Reading a nanobody's interface with L-idonate 5-dehydrogenase, one substitution at a time

Our target was L-idonate 5-dehydrogenase from Micrococcaceae, in a sequence that may be only one domain of the enzyme. Everything I describe, structures and outcomes alike, is a plausible prediction from a structural model, and none of it has been tested at the bench.

The target sequence was: MERRSLNRPVLEKYLREHALASQMCLRYLGAVCHQWRNTDLGPELAKMYEQVRDDHNDLRAIMGRLGFEEISGCRVRIGNKCLSDRFSTIKMGIPPTMAGTQMQLDAVCGLLSSKLAMWNTLLSLVTSEERLNPVELISLAERGQWQIDRVHSLSSQMRPEQFTYTRR

The starting nanobody was: EVQLVESGGGLVQAGGSLRLSCVASGITRLGAGAAWYRQPPGNERDWVATIFGGLKVYADSVKGRFTVSRDNAKNTLYLQMNSLEPEDTATYYCWDARREIWGQGTLVTVSS

A model of the two together, with the target as the first chain:
């Protein structure tokens, strides 16, 4: 039986990129939560935000257990110079809080789908890295799928309020 | 209240095969993610296999001998165990990720 070894530099870069994407997801979802806080959907949106925030914290905890946790704000080092988060800043056009609600929900859906792919990647590595916990990872993946389904449902409920109006 | 029920355990000779089943009570749908664990007599539960959608991952000790699968039409999780060894003797538990619940377990005894 041949056992494969983990390519740690590739995995570290992959997870750091996903951690950044996870923060962007929270910014988009946070904007939706704020804009719709005084509606019947407000409590569900707030609960969704809390769950996604918990997933972000779980990702950081997993990265810490793998030895990838940052001690400073520097994500990538090249020589003596540290590449900051400016790649994510450069890619940002309109701040998440200024985008319309449906664009924010579309972004959230895409970012949640990317997160699910990340959980599946980690699941496939549990035999190569004992610091990865299978029960923890399938819980995160299942919760991620539920979040995608809920965003689709919320989006369907919120589209009429965004794009139509009642005459009279 | 949702309960998971395992079945298909029993006594089998080394080299034999068994298929375990896990169903949820009532009309509750199992999640996309599930796992099989086993608890050998006097020991802690050990991970055996994980399934999430089409992704299947196995512990090294069972890889190539065990196959996890799901029949969505029957809402049933399976563990096919081939080439059984005495070291596979344990109570086998299923776990559902959606509800985060364990089944009651089914005993598998592999005689030498």
């Amino acid at each position: 039986m041949e056992r494969r070894s983990l390519n740690r530099p590739v995995l570290e870069k992959y997870l750091r990129e996903h951690a950044l994407a996870s923060q962007m997801c929270l910014r988009y979802l946070g904007a939706v939560c704020h804009q719709w806080r005084n509606t019947d959907l407000g409590p569900e949106l707030a609960k969704m935000y809390e769950q996604v925030r918990d997933d972000h914290n779980d990702l950081r905890a997993i990265m810490g257990r793998l030895g990838f946790e940052e001690i400073s704000g520097c994500r990538v080092r090249i020589g003596n110079k540290c590449l900051s988060d400016r790649f994510s800043t450069i890619k940002m056009g309109i701040p998440p809080t200024m985008a319309g609600t449906q664009m924010q929900l579309d972004a959230v859906c895409g970012l949640l789908s990317s997160k699910l792919a990340m959980w599946n990647t980690l699941l496939s590595l549990v035999t190569s890295e004992e610091r990865l916990n299978p029960v923890e990872l399938i819980s995160l993946a299942e919760r991620g799928q539920w979040q995608i389904d809920r965003v689709h449902s919320l989006s369907s409920q919120m589209r009429p309020e965004q794009f139509t109006y009642t005459r009279r | 209240e949702v309960q998971l029920v395992e079945s298909g355990g029993g006594l089998v000779q080394a080299g034999g095969s068994l298929r375990l089943s896990c169903v949820a009570s009532g009309i509750t749908r199992l999640g996309a993610g599930a796992a099989w664990y086993r608890q050998p007599p006097g020991n802690e539960r050990d991970w055996v296999a994980t399934i999430f959608g089409g992704l299947k991952v196995y512990a090294d000790s069972v890889k190539g001998r065990f196959t996890v699968s799901r029949d969505n039409a029957k809402n049933t999780l399976y563990l096919q165990m081939n080439s059984l060894e005495p070291e596979d003797t344990a109570t086998y538990y299923c776990w559902d990720a959606r509800r985060e619940i364990w089944g009651q377990g089914t005993l598998v005894t592999v005689s030498s």

Residues were numbered straight along each chain, not by an antibody scheme. In its modelled pose, the nanobody sat on a mostly helical surface of the target. In its first loop, the backbones of Ala32 and Gly33 hydrogen-bonded to the target's Glu142. In the second, Phe52 lay among the target's Leu116, Asn120, Ala141 and Glu142, Leu55 covered Asn120 and Leu123, and Thr50 met Ile138. In the third, Trp95 rested on Val135 and Ile138, Ala97 touched Ile138 and Glu142, and Arg98 reached Glu142. Two framework residues joined in: Tyr37 against Val135, and Trp47 against Val126, Thr127 and Pro134. This design was our first baseline; each candidate was compared with the best design so far.

The first candidate put leucine in place of Ala34, a first-loop residue that only grazed the target's Ile138. Binding was predicted to deteriorate versus the baseline, which stayed as it was. The model could not settle where the leucine would sit, so there were no new contacts to read. Perhaps the extra bulk was poorly accommodated in that background.

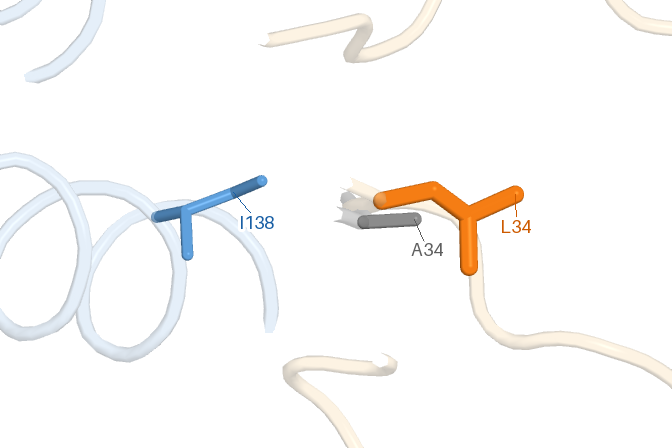
Leucine in place of the binder's Ala34, with the old side chain in gray, the new one in orange and the target's Ile138 in blue. In every panel, a dashed line is a polar contact in that particular model; some don't hold up in repeat predictions, and the text doesn't count them.

Next came threonine in place of Gly31, also in the first loop, where the glycine lightly touched the target's Glu142. The threonine variant was expected to bind the target far less tightly than the baseline, so Gly31 stayed. Again the new residue had no reliable placement. Glycine has no side chain, and a branched one may simply have been too much at this spot.

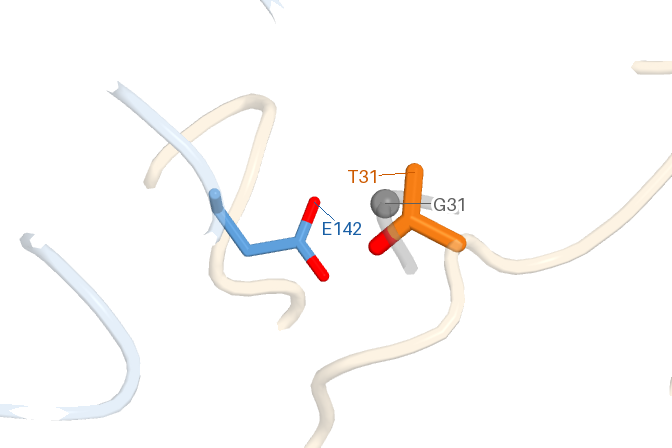
Threonine in place of the binder's Gly31, near the target's Glu142.

The following candidate carried glutamate in place of Gly54, in the second loop. The glycine had no lasting contact with the target. Against the target, this substitution made for a better binder, by prediction, and Glu54 was carried into the baseline. Yet the glutamate made no lasting contact either, so the modelled interface does not explain the gain.

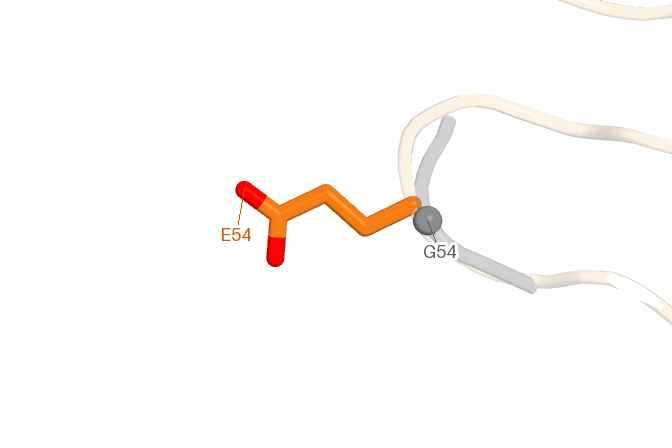
Glutamate in place of the binder's Gly54, with no target residue close enough to be drawn.

We then turned to Phe52, with tyrosine in its place. The phenylalanine touched the target's Leu116, Asn120, Ala141 and Glu142. Predicted binding deteriorated sharply versus the baseline, and Phe52 was retained. The tyrosine could not be placed with confidence. The two side chains differ by one hydroxyl, so a likely reason is that this polar group was unwelcome where the bare ring had fitted.

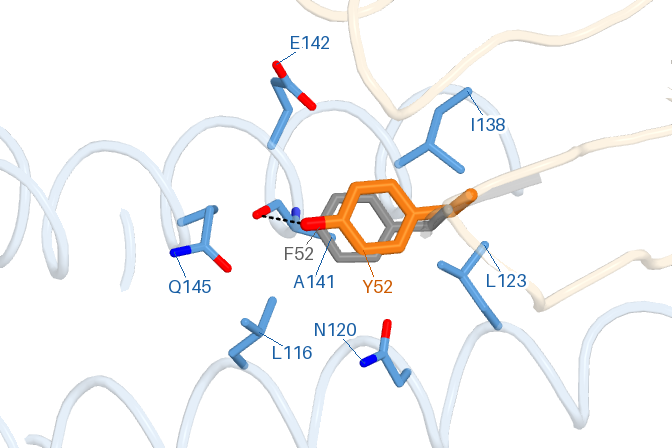
Tyrosine in place of the binder's Phe52, among the target's Leu116, Asn120, Leu123, Ile138, Ala141, Glu142 and Gln145.

In the third loop, histidine was tried in place of Trp95, whose large ring system covered the target's Val135, Ile138 and Ser139. The histidine variant should, according to the model, bind the target much less tightly than the baseline, which did not change. No dependable pose emerged for the new residue. Histidine is smaller and more polar than tryptophan, and probably a poor substitute over valine and isoleucine.

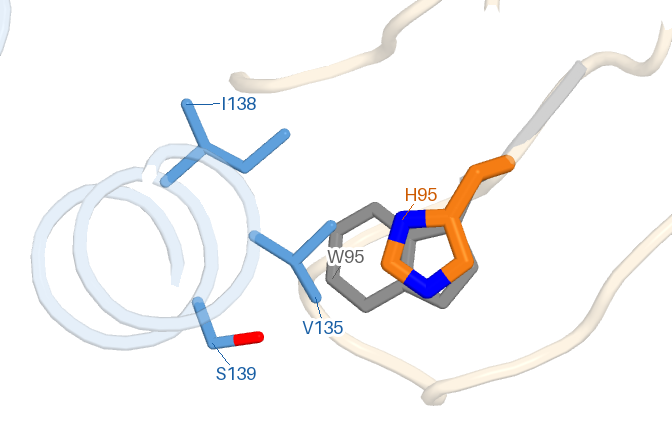
Histidine in place of the binder's Trp95, laid onto the earlier design's pose near the target's Val135, Ile138 and Ser139.

Another candidate had methionine in place of Ala35, a first-loop neighbor that just brushed the target's Ile138. Against the target, this was predicted to make for a worse binder, and Ala35 remained. Here the contacts grew: the methionine reached Pro134, Val135 and Ile138. More contact did not mean better predicted binding, and the longer side chain may have cost more in fit than it returned.

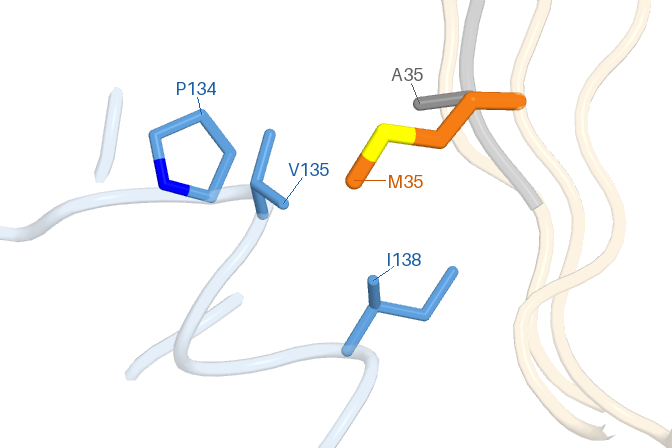
Methionine in place of the binder's Ala35, near the target's Pro134, Val135 and Ile138.

Then leucine replaced Ala32, whose backbone hydrogen-bonded to the target's Glu142. Predicted binding improved over the baseline, and Leu32 was carried forward. The backbone bond survived, and the new side chain gained contact with Gln145, although Arg98 lost its firm contact with Glu142. The likely benefit was extra side-chain contact without giving up the backbone's role.

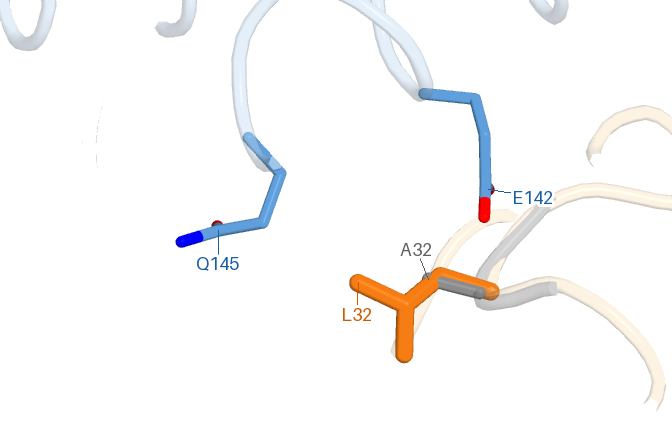
Leucine in place of the binder's Ala32, near the target's Glu142 and Gln145.

On that baseline, lysine was placed at position 98 instead of arginine. Arg98 was by now only skimming the target's Glu142. The lysine variant was predicted to bind the target about as well as the baseline, and was not adopted. Lysine made fuller contact with Glu142. Both side chains are positively charged and can suit an acidic partner, which may be why so little changed.

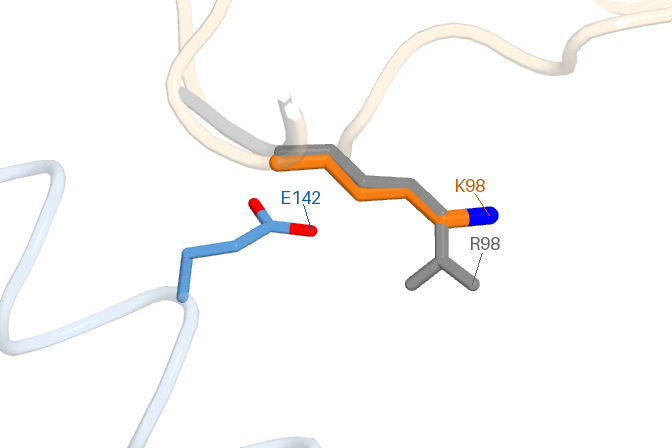
Lysine in place of the binder's Arg98, near the target's Glu142.

Tyrosine in place of Phe52 was tried again, now with Leu32 present. The phenylalanine still held the same four target residues: Leu116, Asn120, Ala141 and Glu142. Against the target, the substitution was predicted to make for a far worse binder, and Phe52 stayed. As before, the tyrosine had no trustworthy position. The added hydroxyl remains the simplest suspect.

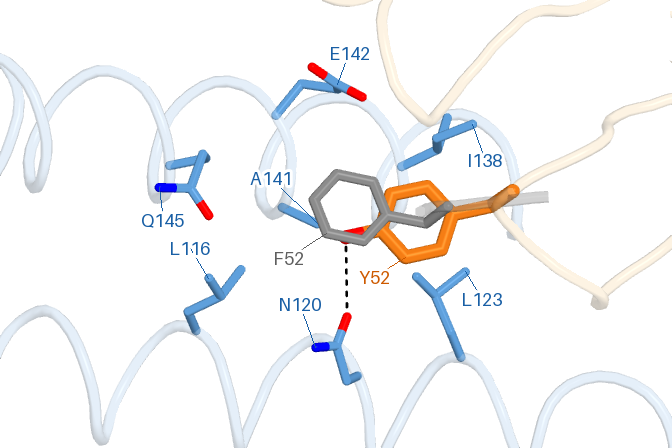
Tyrosine in place of the binder's Phe52 in the Leu32 background, among the target's Leu116, Asn120, Leu123, Ile138, Ala141, Glu142 and Gln145.

Position 35 also came up a second time, with valine in place of Ala35, which still made only slight contact with the target's Ile138. Binding was predicted to deteriorate versus the baseline, so the alanine was kept. The valine touched Val135, while Phe52 gained Ile138 and Arg98 regained Glu142. Those gains did not rescue the prediction; as with methionine, added bulk here may have disturbed the fit.

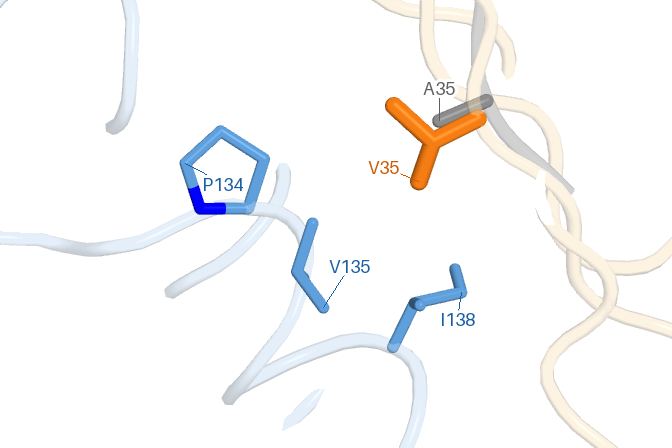
Valine in place of the binder's Ala35, near the target's Pro134, Val135 and Ile138.

The next candidate combined four substitutions: leucine in place of Ala34, isoleucine in place of Tyr58, lysine in place of Arg98 and phenylalanine in place of Arg99. Beforehand, Ala34 grazed the target's Ile138, Tyr58 grazed Thr127, Arg98 grazed Glu142, and Arg99 had no lasting contact. This variant was expected to bind the target more tightly than the baseline, and all four changes were carried forward. Lys98 now made firm contact with Glu142, but the other three positions touched the target no more than before. Elsewhere, Glu100 lost a hydrogen bond to Ser139 and Trp102 lost Val135. The contacts do not account for the gain. Lysine alone had changed little on this same baseline, and leucine at 34 alone had looked worse on the starting design, so the credit stays with the set.

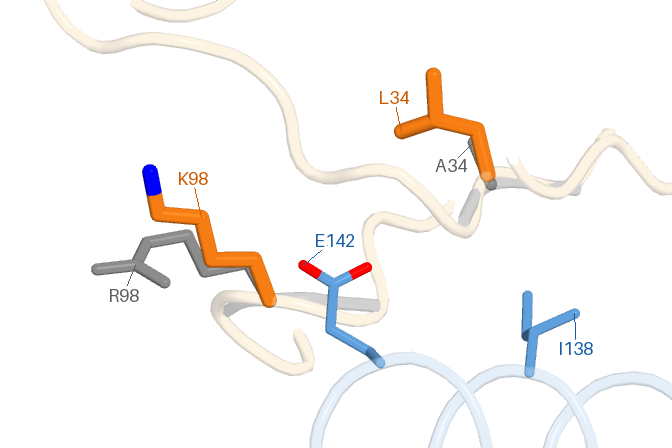
Lysine in place of the binder's Arg98 and leucine in place of its Ala34, near the target's Glu142 and Ile138.

Serine in place of Thr50 followed, in the second loop, where the threonine touched the target's Leu123 and Ile138. Against the target, serine was predicted to make for a worse binder, and the baseline kept Thr50. Serine made only light contact with Pro134 and Ile138. It lacks threonine's methyl group, and that small loss of nonpolar surface may matter here.

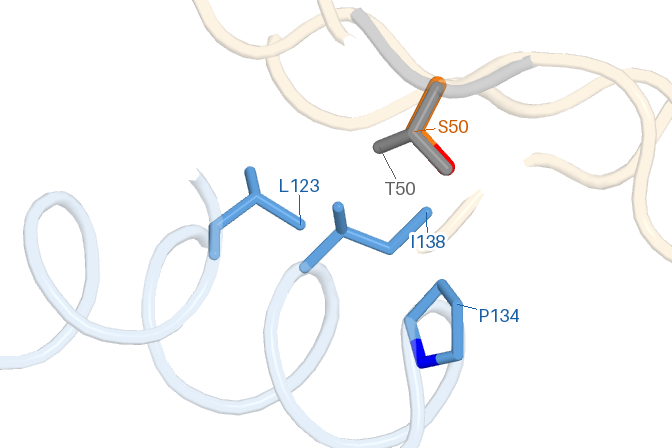
Serine in place of the binder's Thr50, near the target's Leu123, Pro134 and Ile138.

Tryptophan was then tried in place of Leu34, which made slight contact with the target's Ile138. Predicted binding deteriorated versus the baseline, and Leu34 stayed. The tryptophan touched Ile138 no more than leucine had, although Glu100 recovered its hydrogen bond to Ser139. The much larger side chain may have strained the fit without earning new contact.

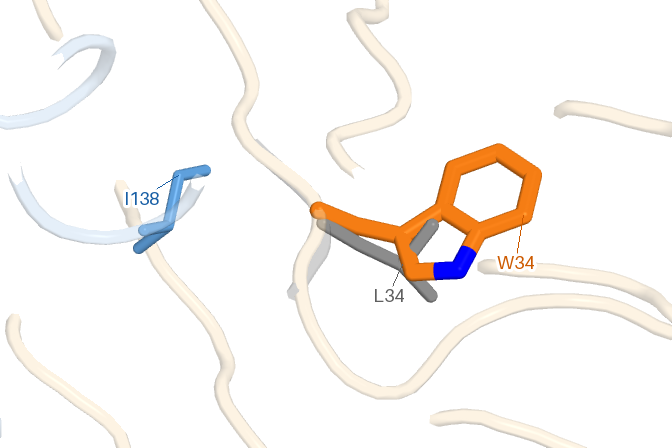
Tryptophan in place of the binder's Leu34, near the target's Ile138.

Another four-part candidate put leucine in place of Gly31, valine in place of Leu34, serine in place of Ala97 and arginine in place of Lys98. Gly31 and Leu34 had grazed the target's Glu142 and Ile138 respectively, Ala97 touched both, and Lys98 held Glu142. The combined variant should, by prediction, bind the target far less tightly than the baseline, which was left alone. None of the four new residues had a reliable placement, and the harm cannot be assigned to any one of them.

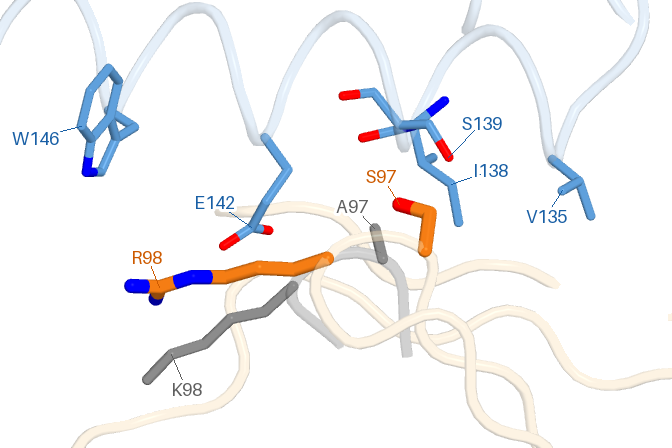
Serine in place of the binder's Ala97 and arginine in place of its Lys98, laid onto the earlier design's pose near the target's Val135, Ile138, Ser139, Glu142 and Trp146.

The next candidate placed lysine at position 97, where Ala97 sat against the target's Ile138 and Glu142. Against the target, this was predicted to make for a much worse binder, and Ala97 stayed. The lysine found no settled position. Despite the nearby glutamate, a long, charged side chain was probably a poor fit where a small alanine had met Ile138.

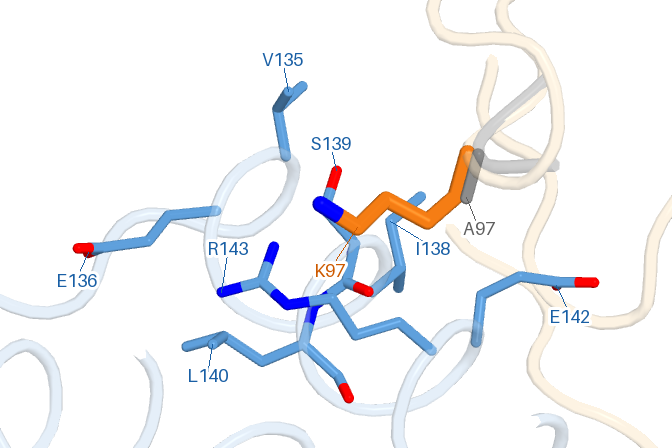
Lysine in place of the binder's Ala97, laid onto the earlier design's pose near the target's Val135, Glu136, Ile138, Ser139, Leu140, Glu142 and Arg143.

That left the baseline from the first four-part candidate as the best design overall, predicted to bind far better than the start. It carried Leu32, Leu34, Glu54, Ile58, Lys98 and Phe99.

The final sequence was: EVQLVESGGGLVQAGGSLRLSCVASGITRLGLGLAWYRQPPGNERDWVATIFGELKVIADSVKGRFTVSRDNAKNTLYLQMNSLEPEDTATYYCWDAKFEIWGQGTLVTVSS

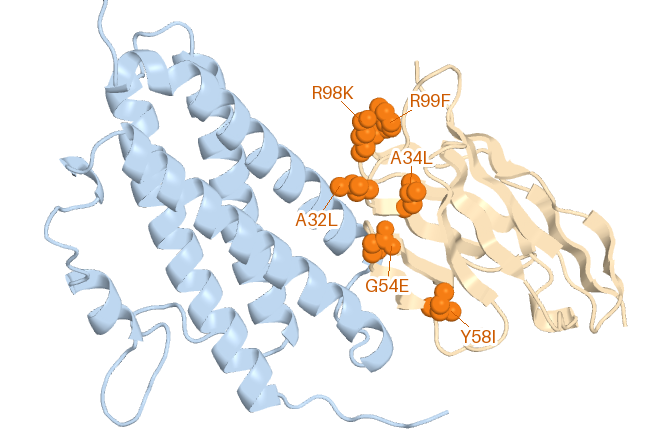
The whole final complex, with the target in pale blue, the binder in pale orange and the side chains that differ from the start as orange spheres.

So what does this target seem to want? The predictions favor a plain aromatic ring at 52, without tyrosine's hydroxyl, and tryptophan rather than histidine at 95. They favor threonine over serine at 50, and leucine at 32, where the backbone still bonds to Glu142. At 98, either positive charge looks acceptable facing Glu142. Position 35 is best left as alanine, and 97 should not take lysine; serine there was seen only in a mixed set. Gly31 is best left alone: threonine looked harmful by itself, leucine only in company. At 34, leucine depended on its background, and tryptophan did not help. Glutamate at 54 is favored for reasons the contacts do not show, and isoleucine at 58 and phenylalanine at 99 remain unproven individually. Above all, extra contact is not a reliable guide: both larger residues at 35 gained it and still looked worse.